Mutations in a nanobody designed against the RimM PRC barrel

The starting design is a nanobody (VHH) modelled with its CDRs and part of its framework resting on the strands of the PRC barrel domain of ribosome maturation factor RimM from Clavibacter sepedonicus. All structures and binding outcomes here come from prediction, and none has been measured.

Target sequence: PDAWYDHQLVGLKVLRDGVEVGTVSLVDHFPAQDLLHVDTPSGTVLVPFVQAIVPSVDVEAGTLVITPPLGL

Starting nanobody: QVQLVESGGGLVRPGGSLRLSCAASGSISSFNYMGWYRQAPGKQRELVARISLGGGTEYADSVKGRFTISRDNAKNAVYLQMNSLKPEDTAVYYCNALYFGVEMLAYWGQGTQVTVSS

Folding the sequences together gives this model.
Amino acid sequence: PDAWYDHQLVGLKVLRDGVEVGTVSLVDHFPAQDLLHVDTPSGTVLVPFVQAIVPSVDVEAGTLVITPPLGL
Amino acid sequence: QVQLVESGGGLVRPGGSLRLSCAASGSISSFNYMGWYRQAPGKQRELVARISLGGGTEYADSVKGRFTISRDNAKNAVYLQMNSLKPEDTAVYYCNALYFGVEMLAYWGQGTQVTVSS
């Protein structure tokens, strides 16, 4: 199916506008939504795992794309 | 800016107890969640326990019945009481605070080492 297991997401390179900004270190499950923990050089940031913010995941390429609506 | 400082870690024998404290530099009453995560060498960081603004708690299955999270708004502190400790609990424990407003803000402590060994 289209669902992703946590182990498939942990370790993916996170791309924003084609630039690697960090790596997924944890999938954090909250009641309303999942949050990705993204380790960056400036610290760990939390990214909502929803289509509007994470439009594509490519496990074979080892990448995940983010397009935050504002300076996320 | 809110700063979080963990304390209470250390070396303990299996079956022992530790109480971790997380002191905040400001009021904790505005955070939607505060919690504890841990990371052992070579493993991914995992949730241990968290407490919501309304007092609801969530625990990892591996610690249920042994660990208790609590908070004291008057002292701006969150605690993790860890009982019946096992070698598998060995990790760096991190305090975390989350604010879910117009922007999502996360604050992390520096971590405190917990080592459970005979």

Residues are numbered sequentially along each chain rather than by an antibody scheme, and all mutations are in the binder. Binder Tyr33 in CDR1 lies against target Phe30. Binder Arg50 in CDR2 touches the same ring, forms a salt bridge with target Asp28 and hydrogen-bonds to the backbone of target His29. In CDR3, Leu98, Phe100 and Met104 together cover a hydrophobic patch made of target Phe30, Leu35, Leu46 and Pro48. From the framework, Tyr37 hydrogen-bonds to target Asp28 and rests on target Leu26, Asp28 and His37, while Trp108 also meets target His37. This design is the first running best.

The variant Tyr33Gly + Glu58Val ranks worse than the starting design. Glycine removes the ring that lay against target Phe30, while valine replaces a CDR2 glutamate that only grazed target His29. The variant has no reliable pose, so its new contacts are unknown. The missing ring is the likelier cause, although the mutations are not separated.

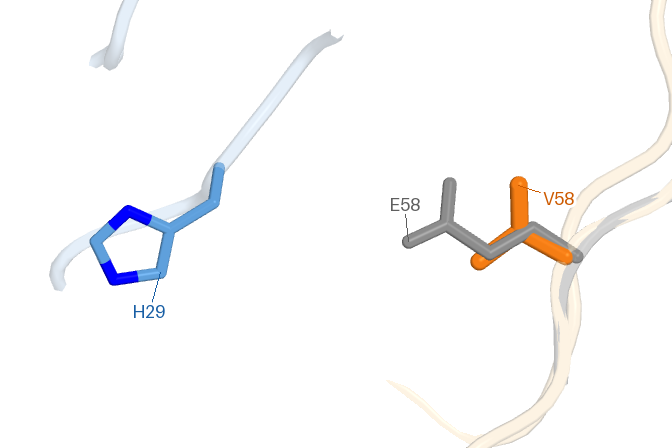
Glu58Val near target His29, overlaid on the earlier pose, with the old side chain in gray, the new one in orange and target residues in blue. Throughout, dashed lines are the polar contacts of just the one model drawn; the description keeps to bonds found in a majority of the models.

Tyr33His + Arg50Ile is inferior by the score. Histidine offers target Phe30 a smaller, more polar ring, and isoleucine can supply neither the salt bridge to target Asp28 nor the side-chain hydrogen bond to the target His29 backbone. The prediction does not settle on a placement.

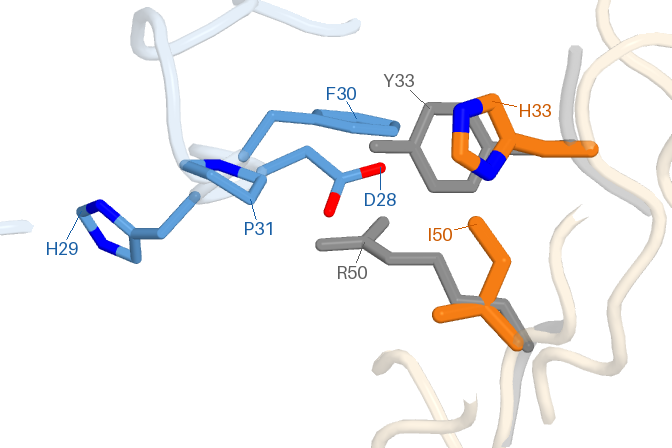
Arg50Ile and Tyr33His overlaid on the earlier pose, with target Asp28, His29, Phe30 and Pro31.

For Asn32Asp + Val102Glu, the predicted effect is positive. Neither position, in CDR1 and CDR3 respectively, makes a lasting contact with the target before or after mutation, although binder Phe100 now also reaches target Gln33. The added negative charges might alter how the loops sit, but the contacts do not really explain the gain. Both mutations are carried forward in the new running best.

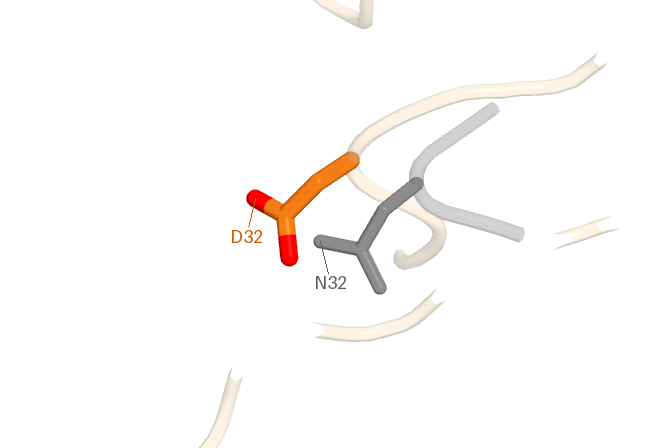
Asn32Asp, with no target residue near enough to be drawn.

Tyr33Arg + Glu58Val is expected to hurt binding greatly. A flexible, charged side chain replaces the ring beside target Phe30, the light touch of binder Glu58 on target His29 is again altered, and no dependable pose emerges. Arginine can stack on aromatic rings, but it does not appear to stand in for tyrosine in this pairing.

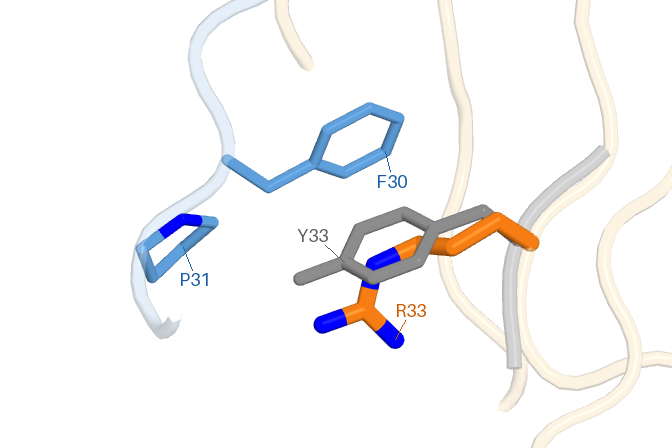
Tyr33Arg overlaid on the earlier pose, beside target Phe30 and Pro31.

Arg50Lys + Asn96Val ranks far worse than the running best. Lysine keeps the positive charge facing target Asp28, while valine replaces a polar residue at the base of CDR3 that only brushed target Leu46. Both changes look modest, yet the complex is no longer predicted with confidence, and the earlier contacts do not show why.

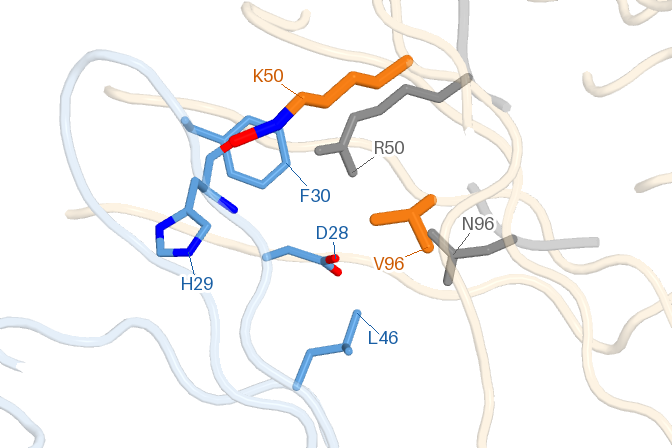
Arg50Lys and Asn96Val with target Asp28, His29, Phe30 and Leu46.

With Arg50Val + Asn96Phe, the predicted effect is strongly negative. Valine is too short to reach target Asp28 and has no charge to pair with it, and phenylalanine adds bulk where there was only a slight contact with target Leu46. Either change could account for the lack of a credible pose.

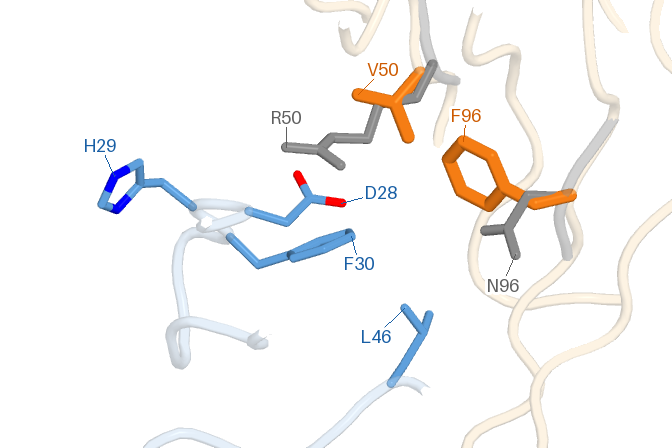
Arg50Val and Asn96Phe overlaid on the earlier pose, with target Asp28, His29, Phe30 and Leu46.

Arg50Thr + Phe100Trp is far inferior by the score, and its placement is uncertain. Threonine is polar but cannot replace a long, charged partner for target Asp28. Binder Phe100 sat among target Phe30, Gln33 and Leu35, where the larger indole of tryptophan may not fit.

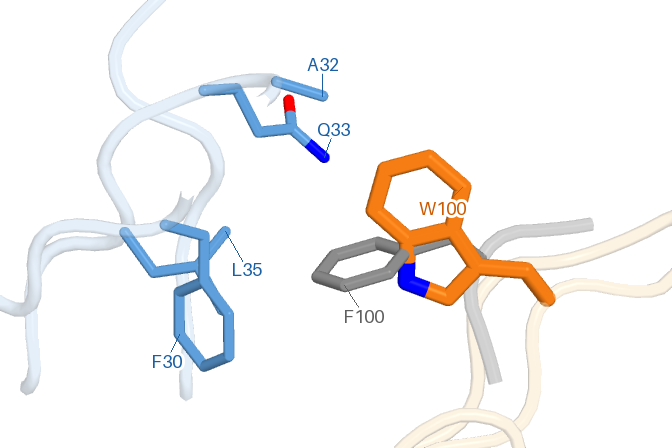
Phe100Trp overlaid on the earlier pose, among target Phe30, Ala32, Gln33 and Leu35.

Tyr33Thr + Phe100Trp also ranks much worse. Binder Arg50 is intact this time, but two aromatic neighbours of target Phe30 change together, one shrinking and the other growing, and no firm pose results. Both variants containing Trp100 carry another interface mutation, so its own cost is unknown.

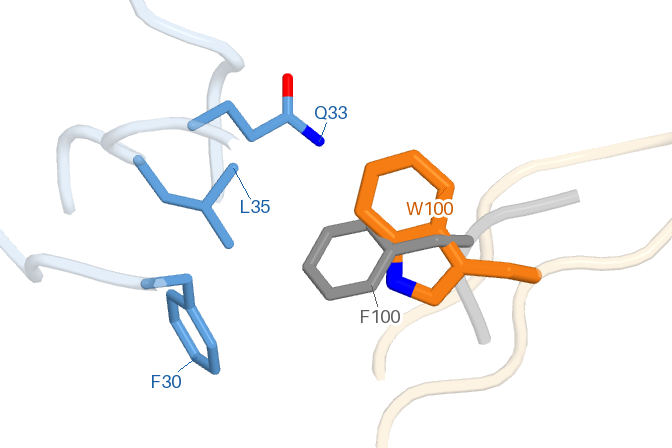
Phe100Trp overlaid on the earlier pose, next to target Phe30, Gln33 and Leu35.

The predicted effect of Tyr33Ile + Ala106Val is sharply negative. Isoleucine keeps a hydrophobic group beside target Phe30 but lacks a flat face, and valine enlarges a small CDR3 residue that lies against target Leu46 in the running best. The binder cannot be placed reliably, which suggests that shape matters as well as hydrophobicity at one or both sites.

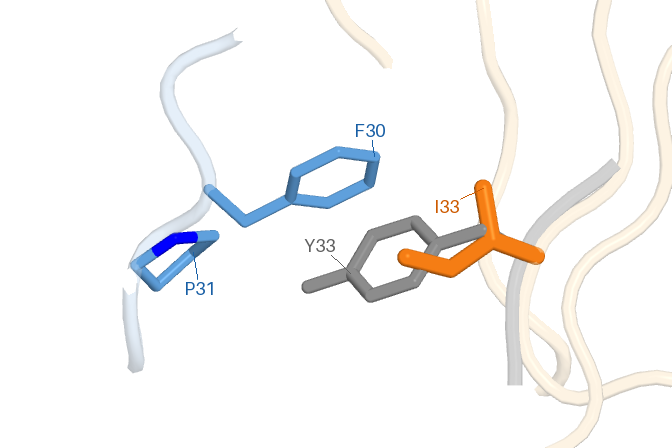
Tyr33Ile overlaid on the earlier pose, beside target Phe30 and Pro31.

Arg50Lys + Glu103Arg ranks worse than the running best. The pose holds, and lysine reproduces the salt bridge to target Asp28, the hydrogen bond to the target His29 backbone and the contact with target Phe30. Binder position 103 in CDR3 has no steady partner with either charge, so the contacts leave the decline unexplained. Lysine can evidently fill the role of Arg50 in the model, which points to Asn96Val as a contributor to the earlier loss of pose.

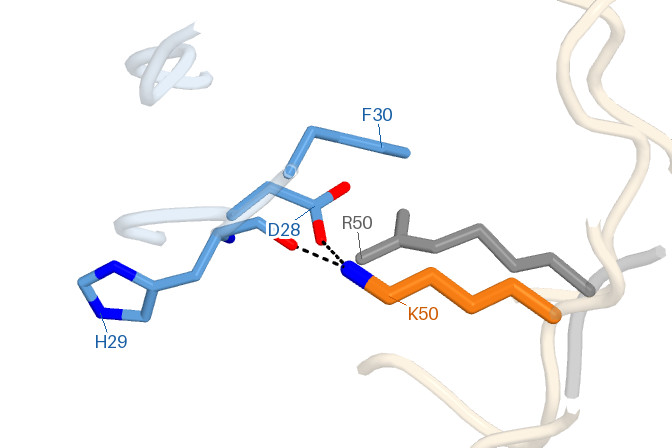
Arg50Lys with target Asp28, His29 and Phe30.

Tyr33Arg + Arg50Lys is expected to hurt considerably. Here the lysine is accompanied by a second positive side chain in place of the ring against target Phe30, and the pose becomes unreliable. Since Lys50 can support the interface when Tyr33 is present, the inference is that replacing the tyrosine does much of the damage.

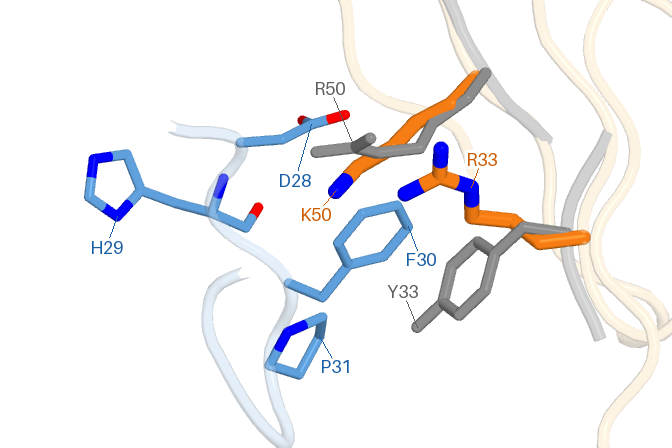
Arg50Lys and Tyr33Arg overlaid on the earlier pose, with target Asp28, His29, Phe30 and Pro31.

By the score, Leu98Ile + Ala106Trp is greatly inferior. In the running best, binder Leu98 nestles among target Phe30, Leu35 and Leu46, and binder Ala106 also meets target Leu46. Moving the branch point of one side chain and greatly enlarging the other may crowd this patch, though no trustworthy pose is available to confirm it.

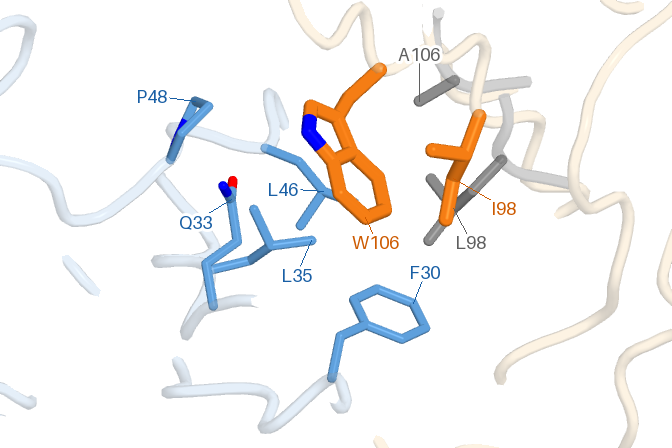
Ala106Trp and Leu98Ile with target Phe30, Gln33, Leu35, Leu46 and Pro48.

Tyr33Pro + Glu103Tyr ranks far worse. Proline removes the aromatic contact with target Phe30 and restricts the CDR1 backbone, whereas binder Glu103 had no steady contact to lose. The absence of a settled pose is more readily attributed to position 33, although neither mutation is tested alone.

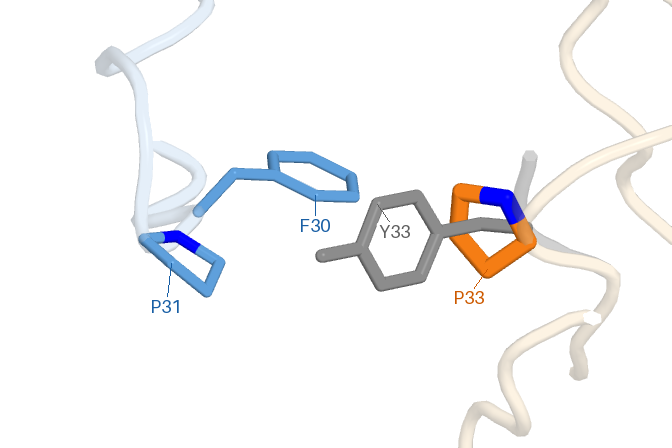
Tyr33Pro overlaid on the earlier pose, beside target Phe30 and Pro31.

For Glu102Asp + Met104Ile, the predicted effect is about neutral. Binder position 102 stays clear of the target. Methionine at 104 spanned target Leu35, Leu46 and Pro48, while the shorter isoleucine reaches only Leu35. Binder Phe100 also loses target Gln33 and Leu35, and binder Ala106 loses target Leu46. A new salt bridge between binder Arg45 and target Asp39 may offset the thinner packing. The running best is unchanged.

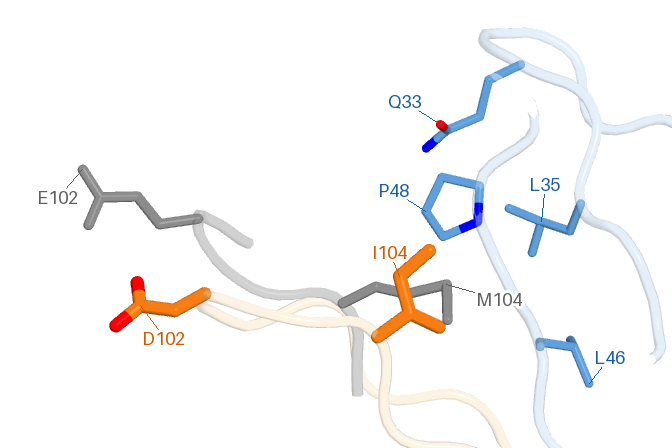
Met104Ile and Glu102Asp with target Gln33, Leu35, Leu46 and Pro48.

Arg50Leu + Glu58Gln is expected to hurt substantially. Leucine could in principle still lie against target Phe30, but it leaves target Asp28 without its salt bridge, and the prediction finds no convincing placement. Glutamine is a mild change at the fringe near target His29, so the lost positive charge is the more plausible cause.

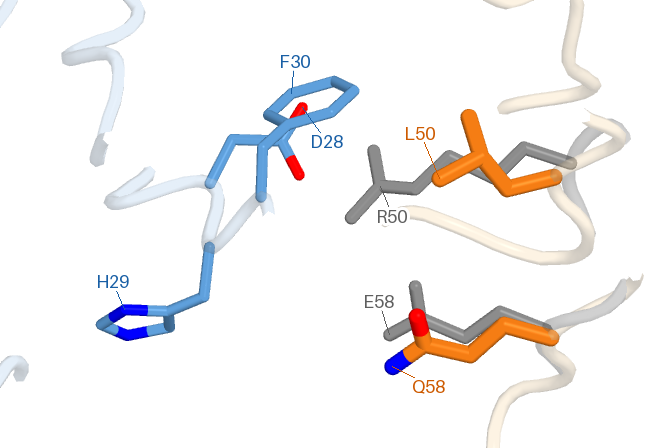
Arg50Leu and Glu58Gln overlaid on the earlier pose, with target Asp28, His29 and Phe30.

Tyr33Trp + Leu98Phe has a large negative predicted effect. Both positions remain hydrophobic, but both grow: one beside target Phe30, the other among target Phe30, Leu35 and Leu46. The pose is left undefined, perhaps because there is too little room around target Phe30 for the larger side chains.

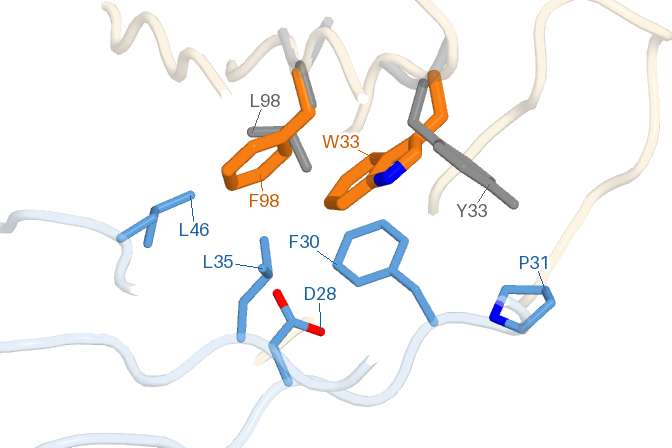
Leu98Phe and Tyr33Trp overlaid on the earlier pose, with target Asp28, Phe30, Pro31, Leu35 and Leu46.

Tyr33Lys + Arg50Tyr ranks much worse than the running best. The pair effectively swaps the ring that lay on target Phe30 with the positive charge that met target Asp28. No reliable pose forms, suggesting that each group is useful only when it faces its own partner.

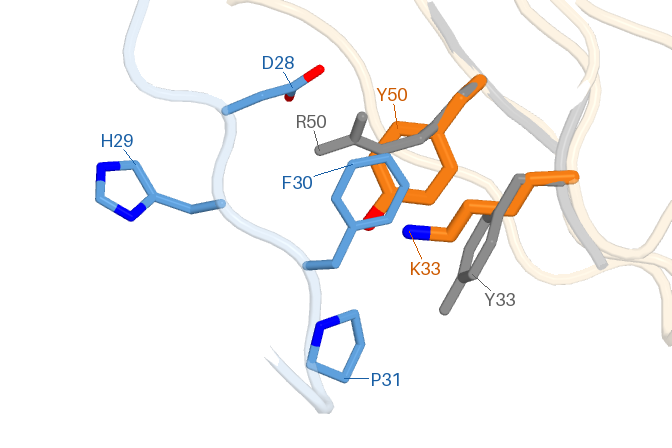
Arg50Tyr and Tyr33Lys overlaid on the earlier pose, with target Asp28, His29, Phe30 and Pro31.

Glu58Tyr + Leu105Arg is far superior by the score. Binder Leu105 in CDR3 had no steady contact, but arginine, a long hydrogen-bond donor, reaches both the side chain and the backbone of target Ser42. Binder Tyr58 gives up the faint contact with target His29 and makes no steady new one. The pose shifts, and the backbones of binder Met104 and Ala106 now hydrogen-bond to those of target Leu46 and Thr44, respectively, much as neighbouring β-strands do. Binder Phe100 also gains target Leu46. In exchange, binder Tyr37 no longer packs against target Asp28 and His37, and binder Arg50 loses its bond to the target His29 backbone. The new contacts suggest that Arg105 helps hold CDR3 along the target strand, but its share of the gain is not isolated. This variant becomes the running best.

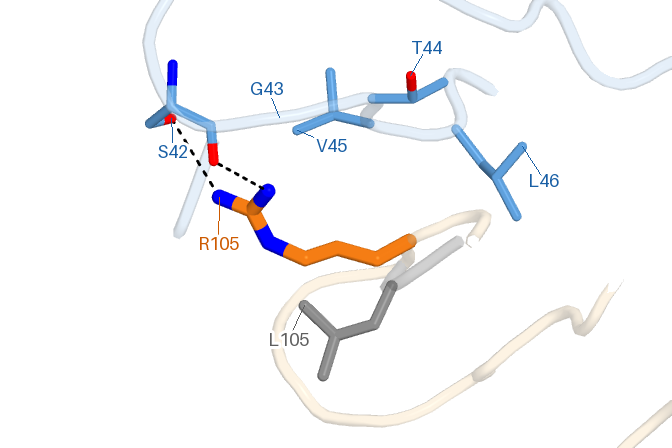
Leu105Arg with target Ser42, Gly43, Thr44, Val45 and Leu46, the old binder overlaid on the new pose.

The best design overall carries Asn32Asp + Glu58Tyr + Val102Glu + Leu105Arg. It ranks far better than the starting design, and its interface is predicted with moderate confidence.

Final nanobody: QVQLVESGGGLVRPGGSLRLSCAASGSISSFDYMGWYRQAPGKQRELVARISLGGGTYYADSVKGRFTISRDNAKNAVYLQMNSLKPEDTAVYYCNALYFGEEMRAYWGQGTQVTVSS

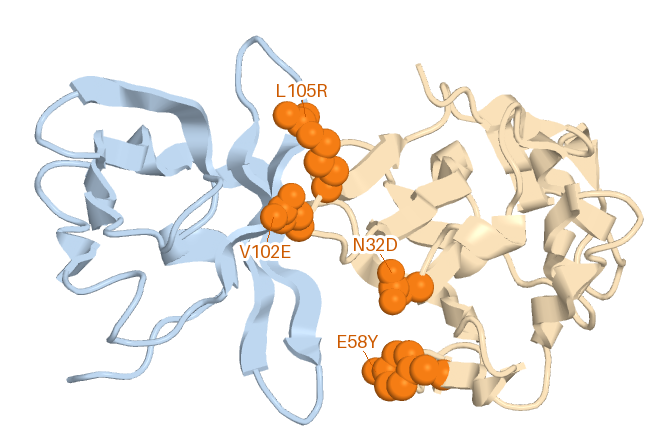
The whole final complex, with the target in pale blue, the binder in pale orange and the side chains that differ from the start as orange spheres.

For this target, the predictions favor a binder that encloses target Phe30 and satisfies target Asp28. That means tyrosine at binder position 33 and a long, positive side chain at 50, where arginine is retained and lysine can make the same contacts. Framework Tyr37 adds a hydrogen bond to target Asp28, Trp108 covers target Leu26 and His37, and Gln44 rests on target His7. Over the hydrophobic patch of target Phe30, Leu35 and Leu46, the favored binder residues are Leu98, Phe100, Met104 and a small Ala106, with isoleucine tolerated at 104 in one variant. The best-ranked pose also pairs the CDR3 backbone with target Thr44 and Leu46 and directs binder Arg105 toward target Ser42. Binder Asp32, Tyr58 and Glu102 belong to this design without a clear contact role. The predictions argue against replacing Tyr33, removing the charge at 50, putting hydrophobic residues at 96, or enlarging or reshaping the side chains at 98, 100 and 106, though each of these warnings rests on paired mutations.